Minibinder variants against a bacterial four helix bundle protein

Target, a four helix bundle protein from bacteria: MRDNPLAEKSYEFALKIVSLYKSVVVDKREYVLSRQLLKSGTSIGANISEANDAISKADFSAKISIAYKESLETKYWLSLLPDSEYMPEEKANQLIIKADELSKIMFSILKKQELENNNFSLIIAN

Starting binder: MDFFDLLQKVVDFKGSGDFTEEQKEEIKEGAKEVAKKIKKKHPSKAKQIDKALKRFEKAVDDNESLEKIVDAALDLGLLNL

Modelled complex:
């Protein structure tokens, strides 16, 4: 069985988020913002995993939409923590790039599904 | 096993879907070890630690969402402060 590239990337990203969380807690003793980052960053992959087990196209799109929104929230936290001096800007930017890659993949999935539905409707109407 | 190792296992196992019974037991054993270490450092928090541990174990047993399980793990681990 072939692995899902989105699932693989989001899993690898989640592990990097856990590692970053550890460094922020241990090195900077920051527990509030880093908790939010951990939760949103690991939820991306969790929702993608649930989408792989979806029972309908609508359920699949709903789970991918949640994962997409979590990726946007994750980028927000990764932008905020360096501005507050809780992590090096370079580390945060590296993870922002990876979160952005996930966001783009999920957006393409959601847009493709929307276009397939709209194209079918347009064909019928025309 | 420390608290960060527990978090990593939770994320690892949940990334593959619902926990198997073997995974549930491994994670719950890890959480009990974390709780024991925190009680040694903070014996006055023993009741809070036990309550947080039980909540975490229930979340694992029920295959709750990763967000809820991580939140319960954080409630336990941050008692070490």
């Amino acid at each position: 069985m072939r692995d899902n590239p989105l699932a693989e990337k989001s899993y690898e990203f989640a592990l990097k988020i856990v590692s970053l969380y550890k460094s922020v807690v241990v090195d900077k003793r920051e527990y509030v913002l880093s908790r939010q980052l951990l939760k949103s960053g690991t939820s991306i992959g969790a929702n993608i995993s649930e989408a792989n087990d979806a029972i309908s196209k609508a359920d699949f799109s709903a789970k991918i939409s949640i994962a997409y929104k979590e990726s946007l929230e994750t980028k927000y936290w990764l932008s905020l923590l360096p501005d507050s001096e809780y992590m090096p800007e370079e580390k945060a930017n590296q993870l922002i790039i990876k979160a952005d890659e996930l966001s783009k993949i999920m957006f393409s999935i959601l847009k493709k599904q929307e276009l397939e539905n709209n194209n079918f409707s347009l064909i019928i109407a025309n | 096993m420390d608290f960060f190792d527990l978090l990593q296992k939770v994320v690892d196992f949940k990334g593959s879907g619902d926990f198997t019974e073997e995974q549930k037991e491994e994670i719950k054993e890890g959480a009990k070890e974390v709780a024991k270490k925190i009680k040694k450092k903070h014996p006055s928090k023993a009741k809070q630690i036990d309550k947080a541990l039980k909540r975490f174990e229930k979340a694992v047993d029920d295959n709750e969402s990763l967000e809820k399980i991580v939140d319960a793990a954080l409630d336990l681990g941050l008692l070490n402060l």

All structures and binding effects here are computed rather than measured, and may be mistaken.

1. F3R gives a large predicted loss against the starting design, which is the first reference (the best design so far). Phe3, in binder helix 1, only grazes the target's Tyr21, yet with arginine there the binder cannot be placed reliably. So light a contact does not explain the size of the loss.

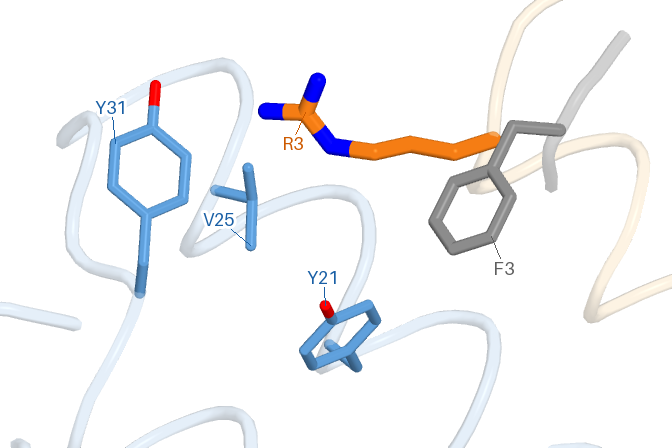
F3R beside target Tyr21, Val25 and Tyr31, with the old side chain in gray, the new one in orange and target residues in blue. Dashes in these pictures mark polar contacts in a single prediction; the text goes by what most predictions agree on, which may be fewer bonds.

2. F4I also brings a large predicted loss. Phe4, in helix 1, lies against the target's Tyr21, Lys22, Val25 and Val26, and the variant has no dependable binding position. Isoleucine is still hydrophobic, but probably cannot cover this patch as a broad aromatic ring does.

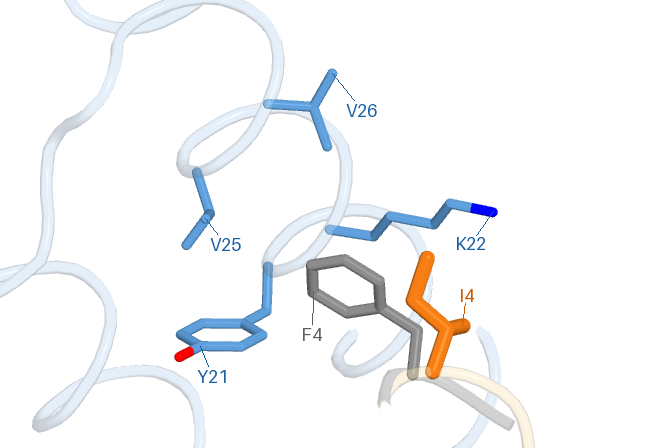
F4I laid onto the reference pose, with target Tyr21, Lys22, Val25 and Val26.

3. D12E produces a large predicted gain and becomes the reference. Asp12, in helix 1, rests on the target's Tyr11 and hydrogen bonds to it, whereas the longer Glu12 only brushes target Arg2, Tyr11 and Leu15. Elsewhere, binder Asp71 gains packing against target Lys39. These contacts do not readily account for so large a gain.

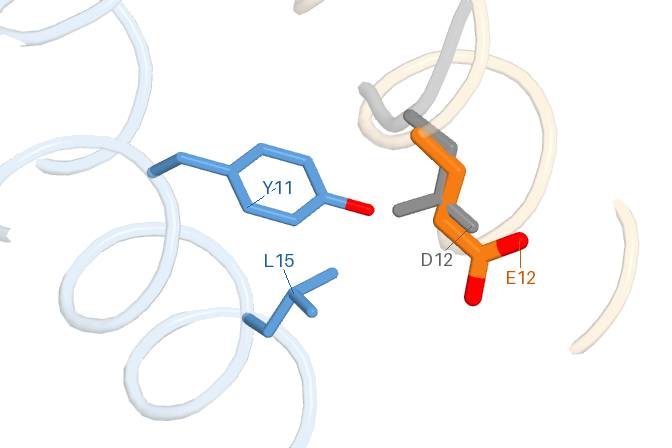
D12E with target Tyr11 and Leu15.

4. With D71N, the predicted loss is large. Asp71, in helix 4, forms salt bridges with the target's Arg35 and Lys39, along with a backbone hydrogen bond to Arg35 and packing against Lys39. Asparagine makes only a hydrogen bond to Arg35. The two side chains are similar in size, so the missing negative charge is the likely cause.

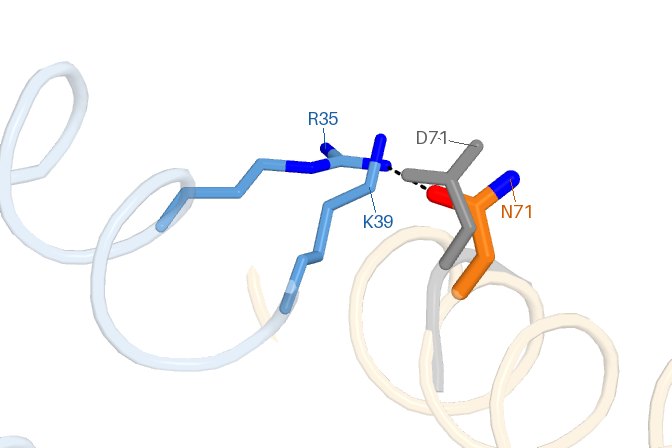
D71N with target Arg35 and Lys39.

5. V70L yields a predicted gain and joins D12E in the reference. In helix 4, Val70 touches the target's Leu38, while Leu70 meets its Thr42. Binder Gly15 gains a backbone hydrogen bond to target Ser49, and binder Glu67 a salt bridge to target Lys39, though binder Leu7 loses its packing against Leu38. The longer side chain may seat the binder a little differently, helping other residues engage.

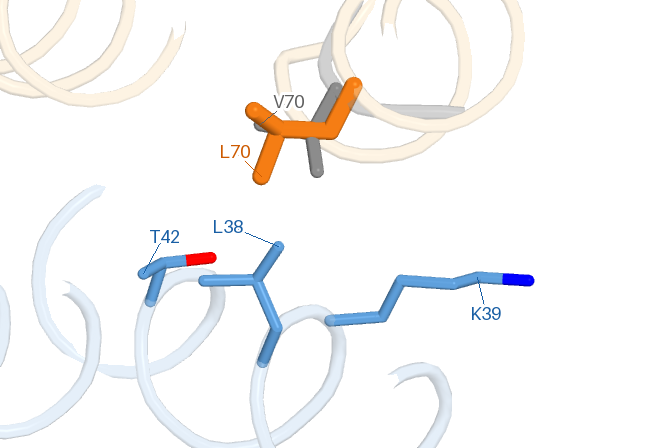
V70L among target Leu38, Lys39 and Thr42.

6. D71A leads to a large predicted loss. Alanine cannot form the salt bridges that Asp71 makes with the target's Arg35 and Lys39, and the binder's placement becomes uncertain. Together with D71N, this suggests that these basic residues need an acidic partner.

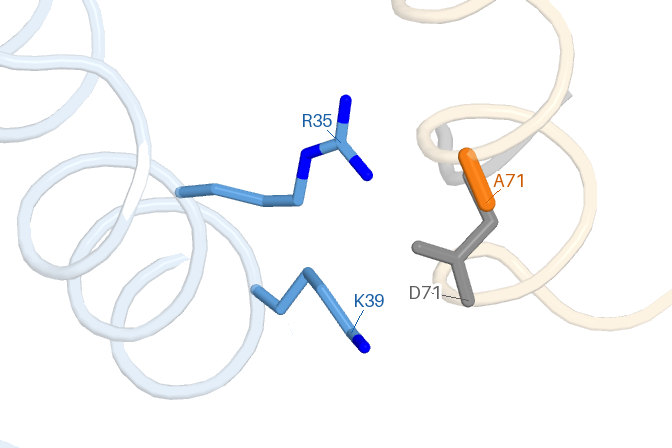
D71A beside target Arg35 and Lys39.

7. For L74F, the result is a large predicted loss. Leu74, in helix 4, sits against the target's Tyr21, Arg35 and Leu38. Phenylalanine keeps these contacts and adds target Lys39, but Arg35 loses its backbone hydrogen bond with binder Asp71 and its salt bridge with binder Asp75. The bulkier ring seems to disturb the polar contacts around it.

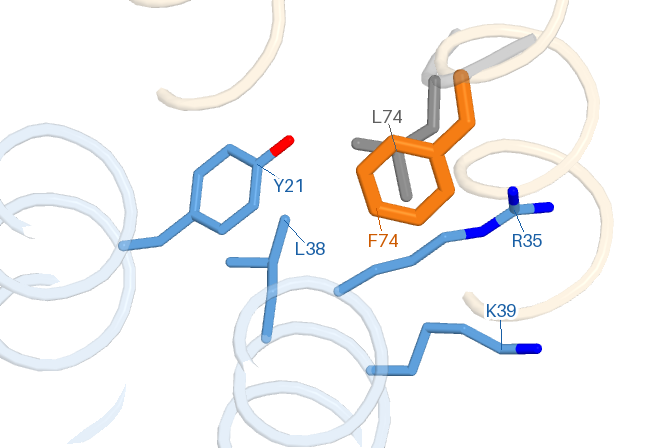
L74F among target Tyr21, Arg35, Leu38 and Lys39.

8. F4L causes a large predicted loss. Without the Phe4 ring across the target's Tyr21, Lys22, Val25 and Val26, no convincing bound arrangement emerges. As with isoleucine, hydrophobic character alone appears insufficient here.

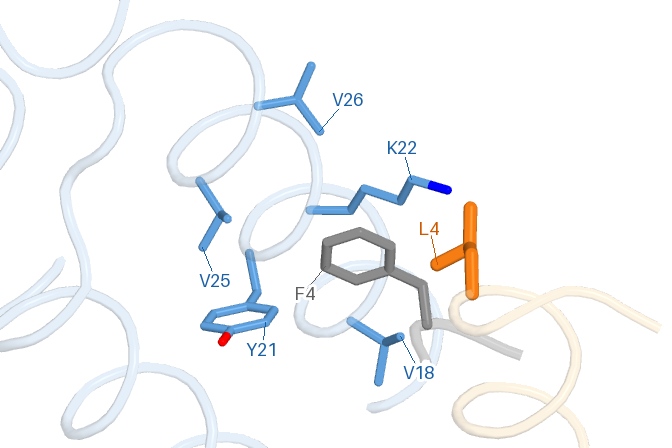
F4L with target Val18, Tyr21, Lys22, Val25 and Val26.

9. L66I leaves predicted binding about the same and is not kept. Leu66, in helix 4, contacts the target's Thr42 and Ala46. Isoleucine retains both and adds target Ser43, while binder Leu78 picks up target Tyr31. The site tolerates the different branching, but the added contacts bring no clear benefit.

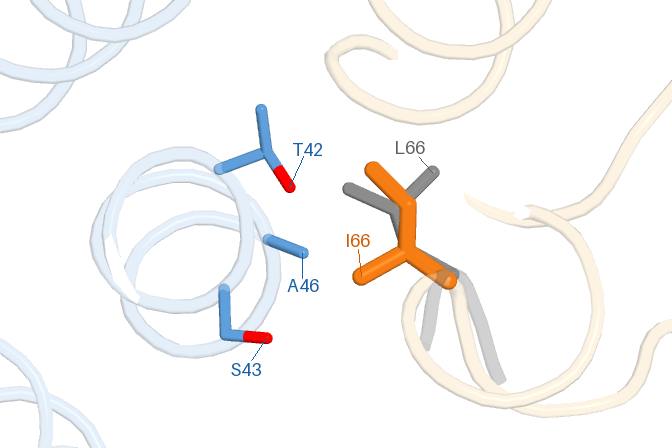
L66I against target Thr42, Ser43 and Ala46.

10. D75L comes out as a predicted loss. Asp75, in helix 4, forms a salt bridge with the target's Arg35. Leucine finds no consistent partner, and the binder sits differently on the target. The charge pair probably helps hold the reference orientation.

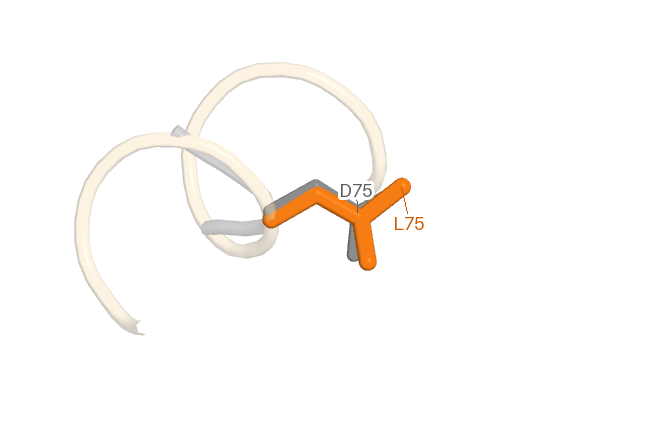
D75L with the reference binder laid onto the new pose, and no target residue near enough to draw.

11. G17K is roughly neutral in the prediction, so the reference keeps glycine. This binder loop position only skims the target's Ser49 with either residue, and lysine finds no charged partner. Neighboring binder Ser16 gains a backbone hydrogen bond to Ser49, and binder Glu67 is no longer close to the like-charged target Glu70, with no evident net benefit.

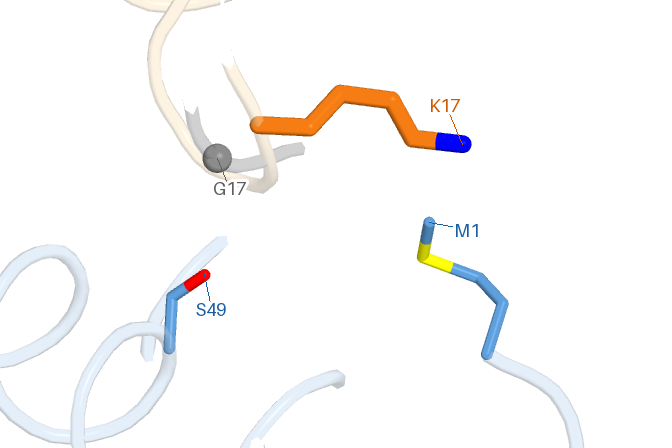
G17K near target Met1 and Ser49.

12. L74E results in a large predicted loss. Glutamate stays against the target's Arg35 and forms a salt bridge with it, but gives up leucine's contacts with target Tyr21 and Leu38. Binder Val11 also leaves target Thr42, and binder Asp71 loses its backbone hydrogen bond to Arg35, while binder Leu81 reaches target Val25. An extra charge pair apparently cannot replace the hydrophobic packing.

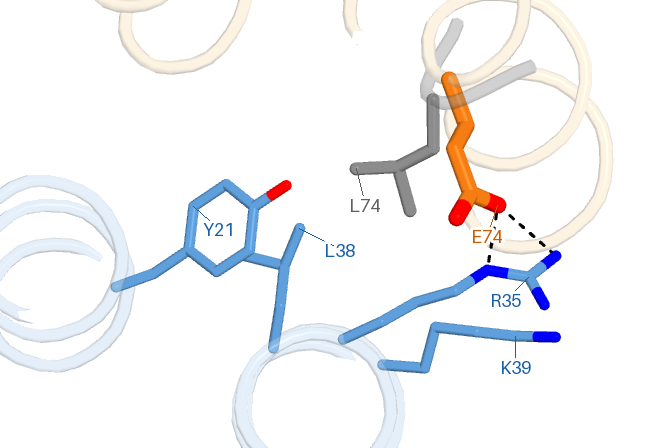
L74E among target Tyr21, Arg35, Leu38 and Lys39.

13. L66Y earns a predicted gain and is carried into the reference. Tyrosine keeps leucine's contacts with the target's Thr42 and Ala46, adds its Ser43, and hydrogen bonds to Thr42. Isoleucine also reaches Ser43 without a gain, so the ring or the hydrogen bond is the likelier help. Wider shifts may contribute: binder Phe3, Gln8 and Leu70 now pack against target Tyr21, Leu15 and Lys39, respectively. Binder Glu67 is also clear of target Glu70, although binder Val11 loses target Val18.

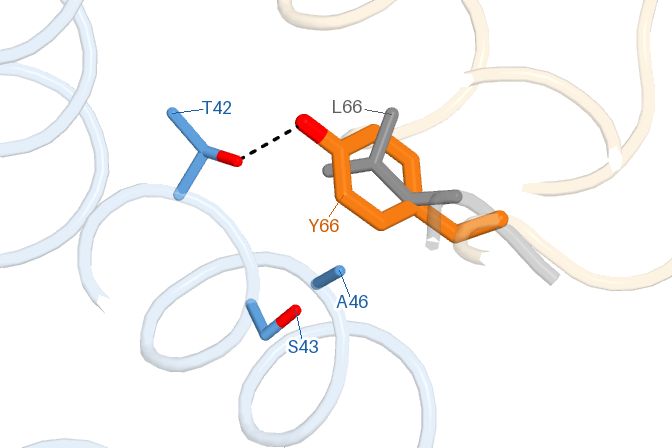
L66Y against target Thr42, Ser43 and Ala46.

14. Q8D incurs a large predicted loss. Gln8, in helix 1, lies against the target's Leu15. Asp8 instead packs and forms a salt bridge with target Arg35, with the binder in a different pose. The new charge may draw the binder into a poorer overall fit.

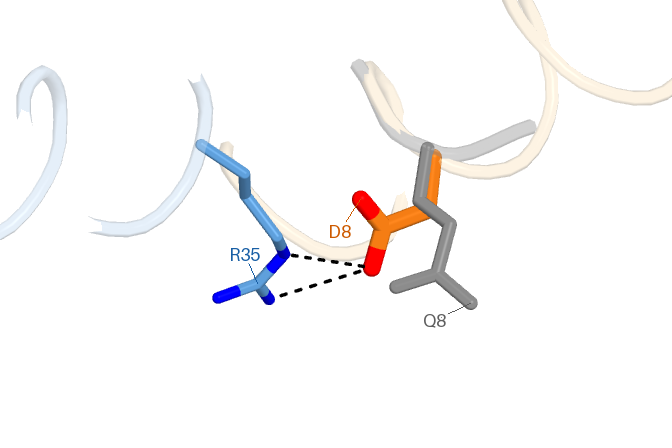
Q8D and target Arg35, with the reference binder laid onto the new pose.

15. From L70E comes a large predicted loss. In the current reference, Leu70 nestles against the target's Leu38 and Lys39, and with glutamate the binder has no well-defined placement. Burying a carboxylate beside Leu38 probably costs more than the nearby lysine can repay.

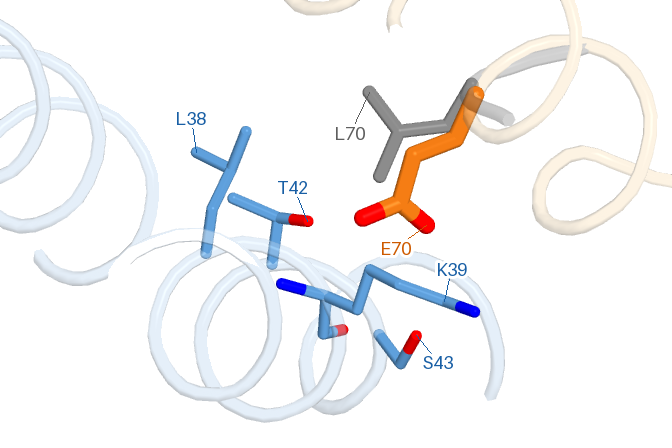
L70E laid onto the reference pose, with target Leu38, Lys39, Thr42 and Ser43.

16. F4L, now made in the reference carrying Tyr66, shows a predicted loss. Leucine holds the target's Tyr21 and Lys22 but misses its Val25 and Val26, and binder Phe3 slips off Tyr21. The penalty is milder than in variant 8, perhaps because Tyr66 helps steady the complex, but the ring's reach still seems to matter.

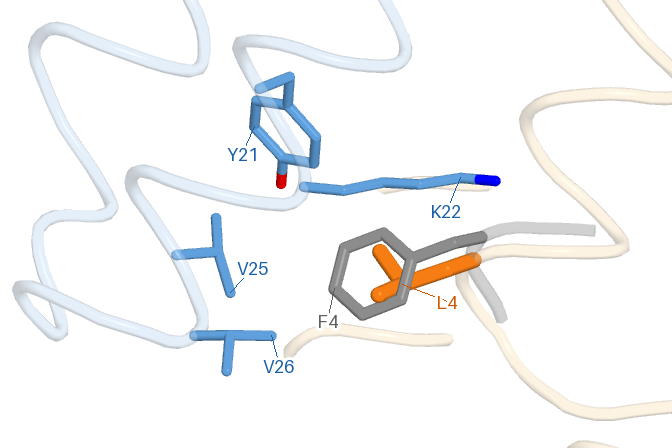
F4L with target Tyr21, Lys22, Val25 and Val26.

17. E67F registers a predicted loss. Glu67, in helix 4, both packs against the target's Lys39 and forms a salt bridge with it. Phenylalanine keeps the packing and adds target Ser43, which apparently does not make up for the lost charge pair.

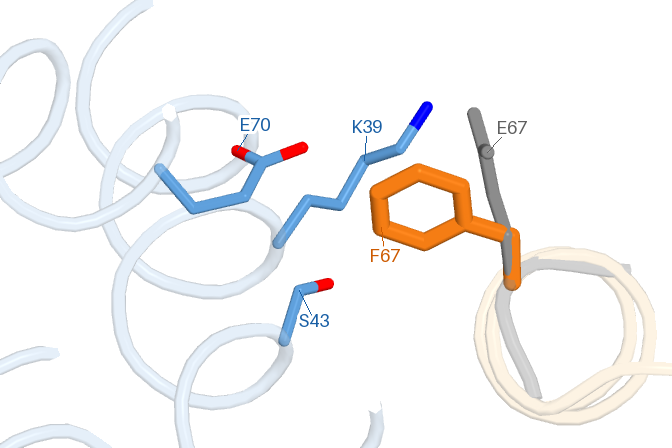
E67F near target Lys39, Ser43 and Glu70.

The best design overall is variant 13, which carries the swaps D12E/L66Y/V70L. It shows a large predicted gain over the start, and its interface is modelled with confidence.

Final binder: MDFFDLLQKVVEFKGSGDFTEEQKEEIKEGAKEVAKKIKKKHPSKAKQIDKALKRFEKAVDDNESYEKILDAALDLGLLNL

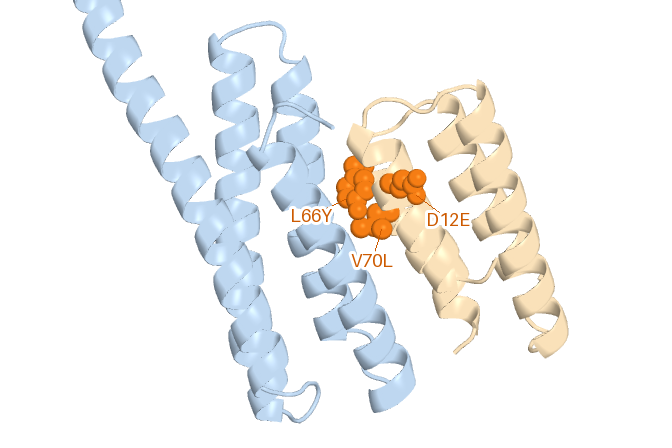
The final complex, with the target in pale blue, the binder in pale orange and the side chains changed by D12E/L66Y/V70L as orange spheres.

Against this target, the predictions favor hydrophobic packing from binder helices 1 and 4, bordered by acidic side chains. On helix 1, Phe4 is preferred for spanning the target's Tyr21, Lys22, Val25 and Val26. Phe3 and Gln8 fare better than the charged replacements tried, and glutamate is favored over aspartate at position 12, near target Tyr11, for reasons that remain unclear.

On helix 4, the predictions favor tyrosine at 66, over the target's Thr42, Ser43 and Ala46, and leucines at 70 and 74, around its Leu38. Binder Glu67, Asp71 and Asp75 are best left acidic to pair with target Arg35 and Lys39, with Asp71 the most sensitive in these variants.

The swaps to avoid are those that remove these acids, trade the Phe4 ring for an aliphatic side chain, put a charge at 70 or 74, or crowd position 74 with a ring. An added contact or salt bridge is no assurance of a predicted gain, especially when it displaces existing interactions.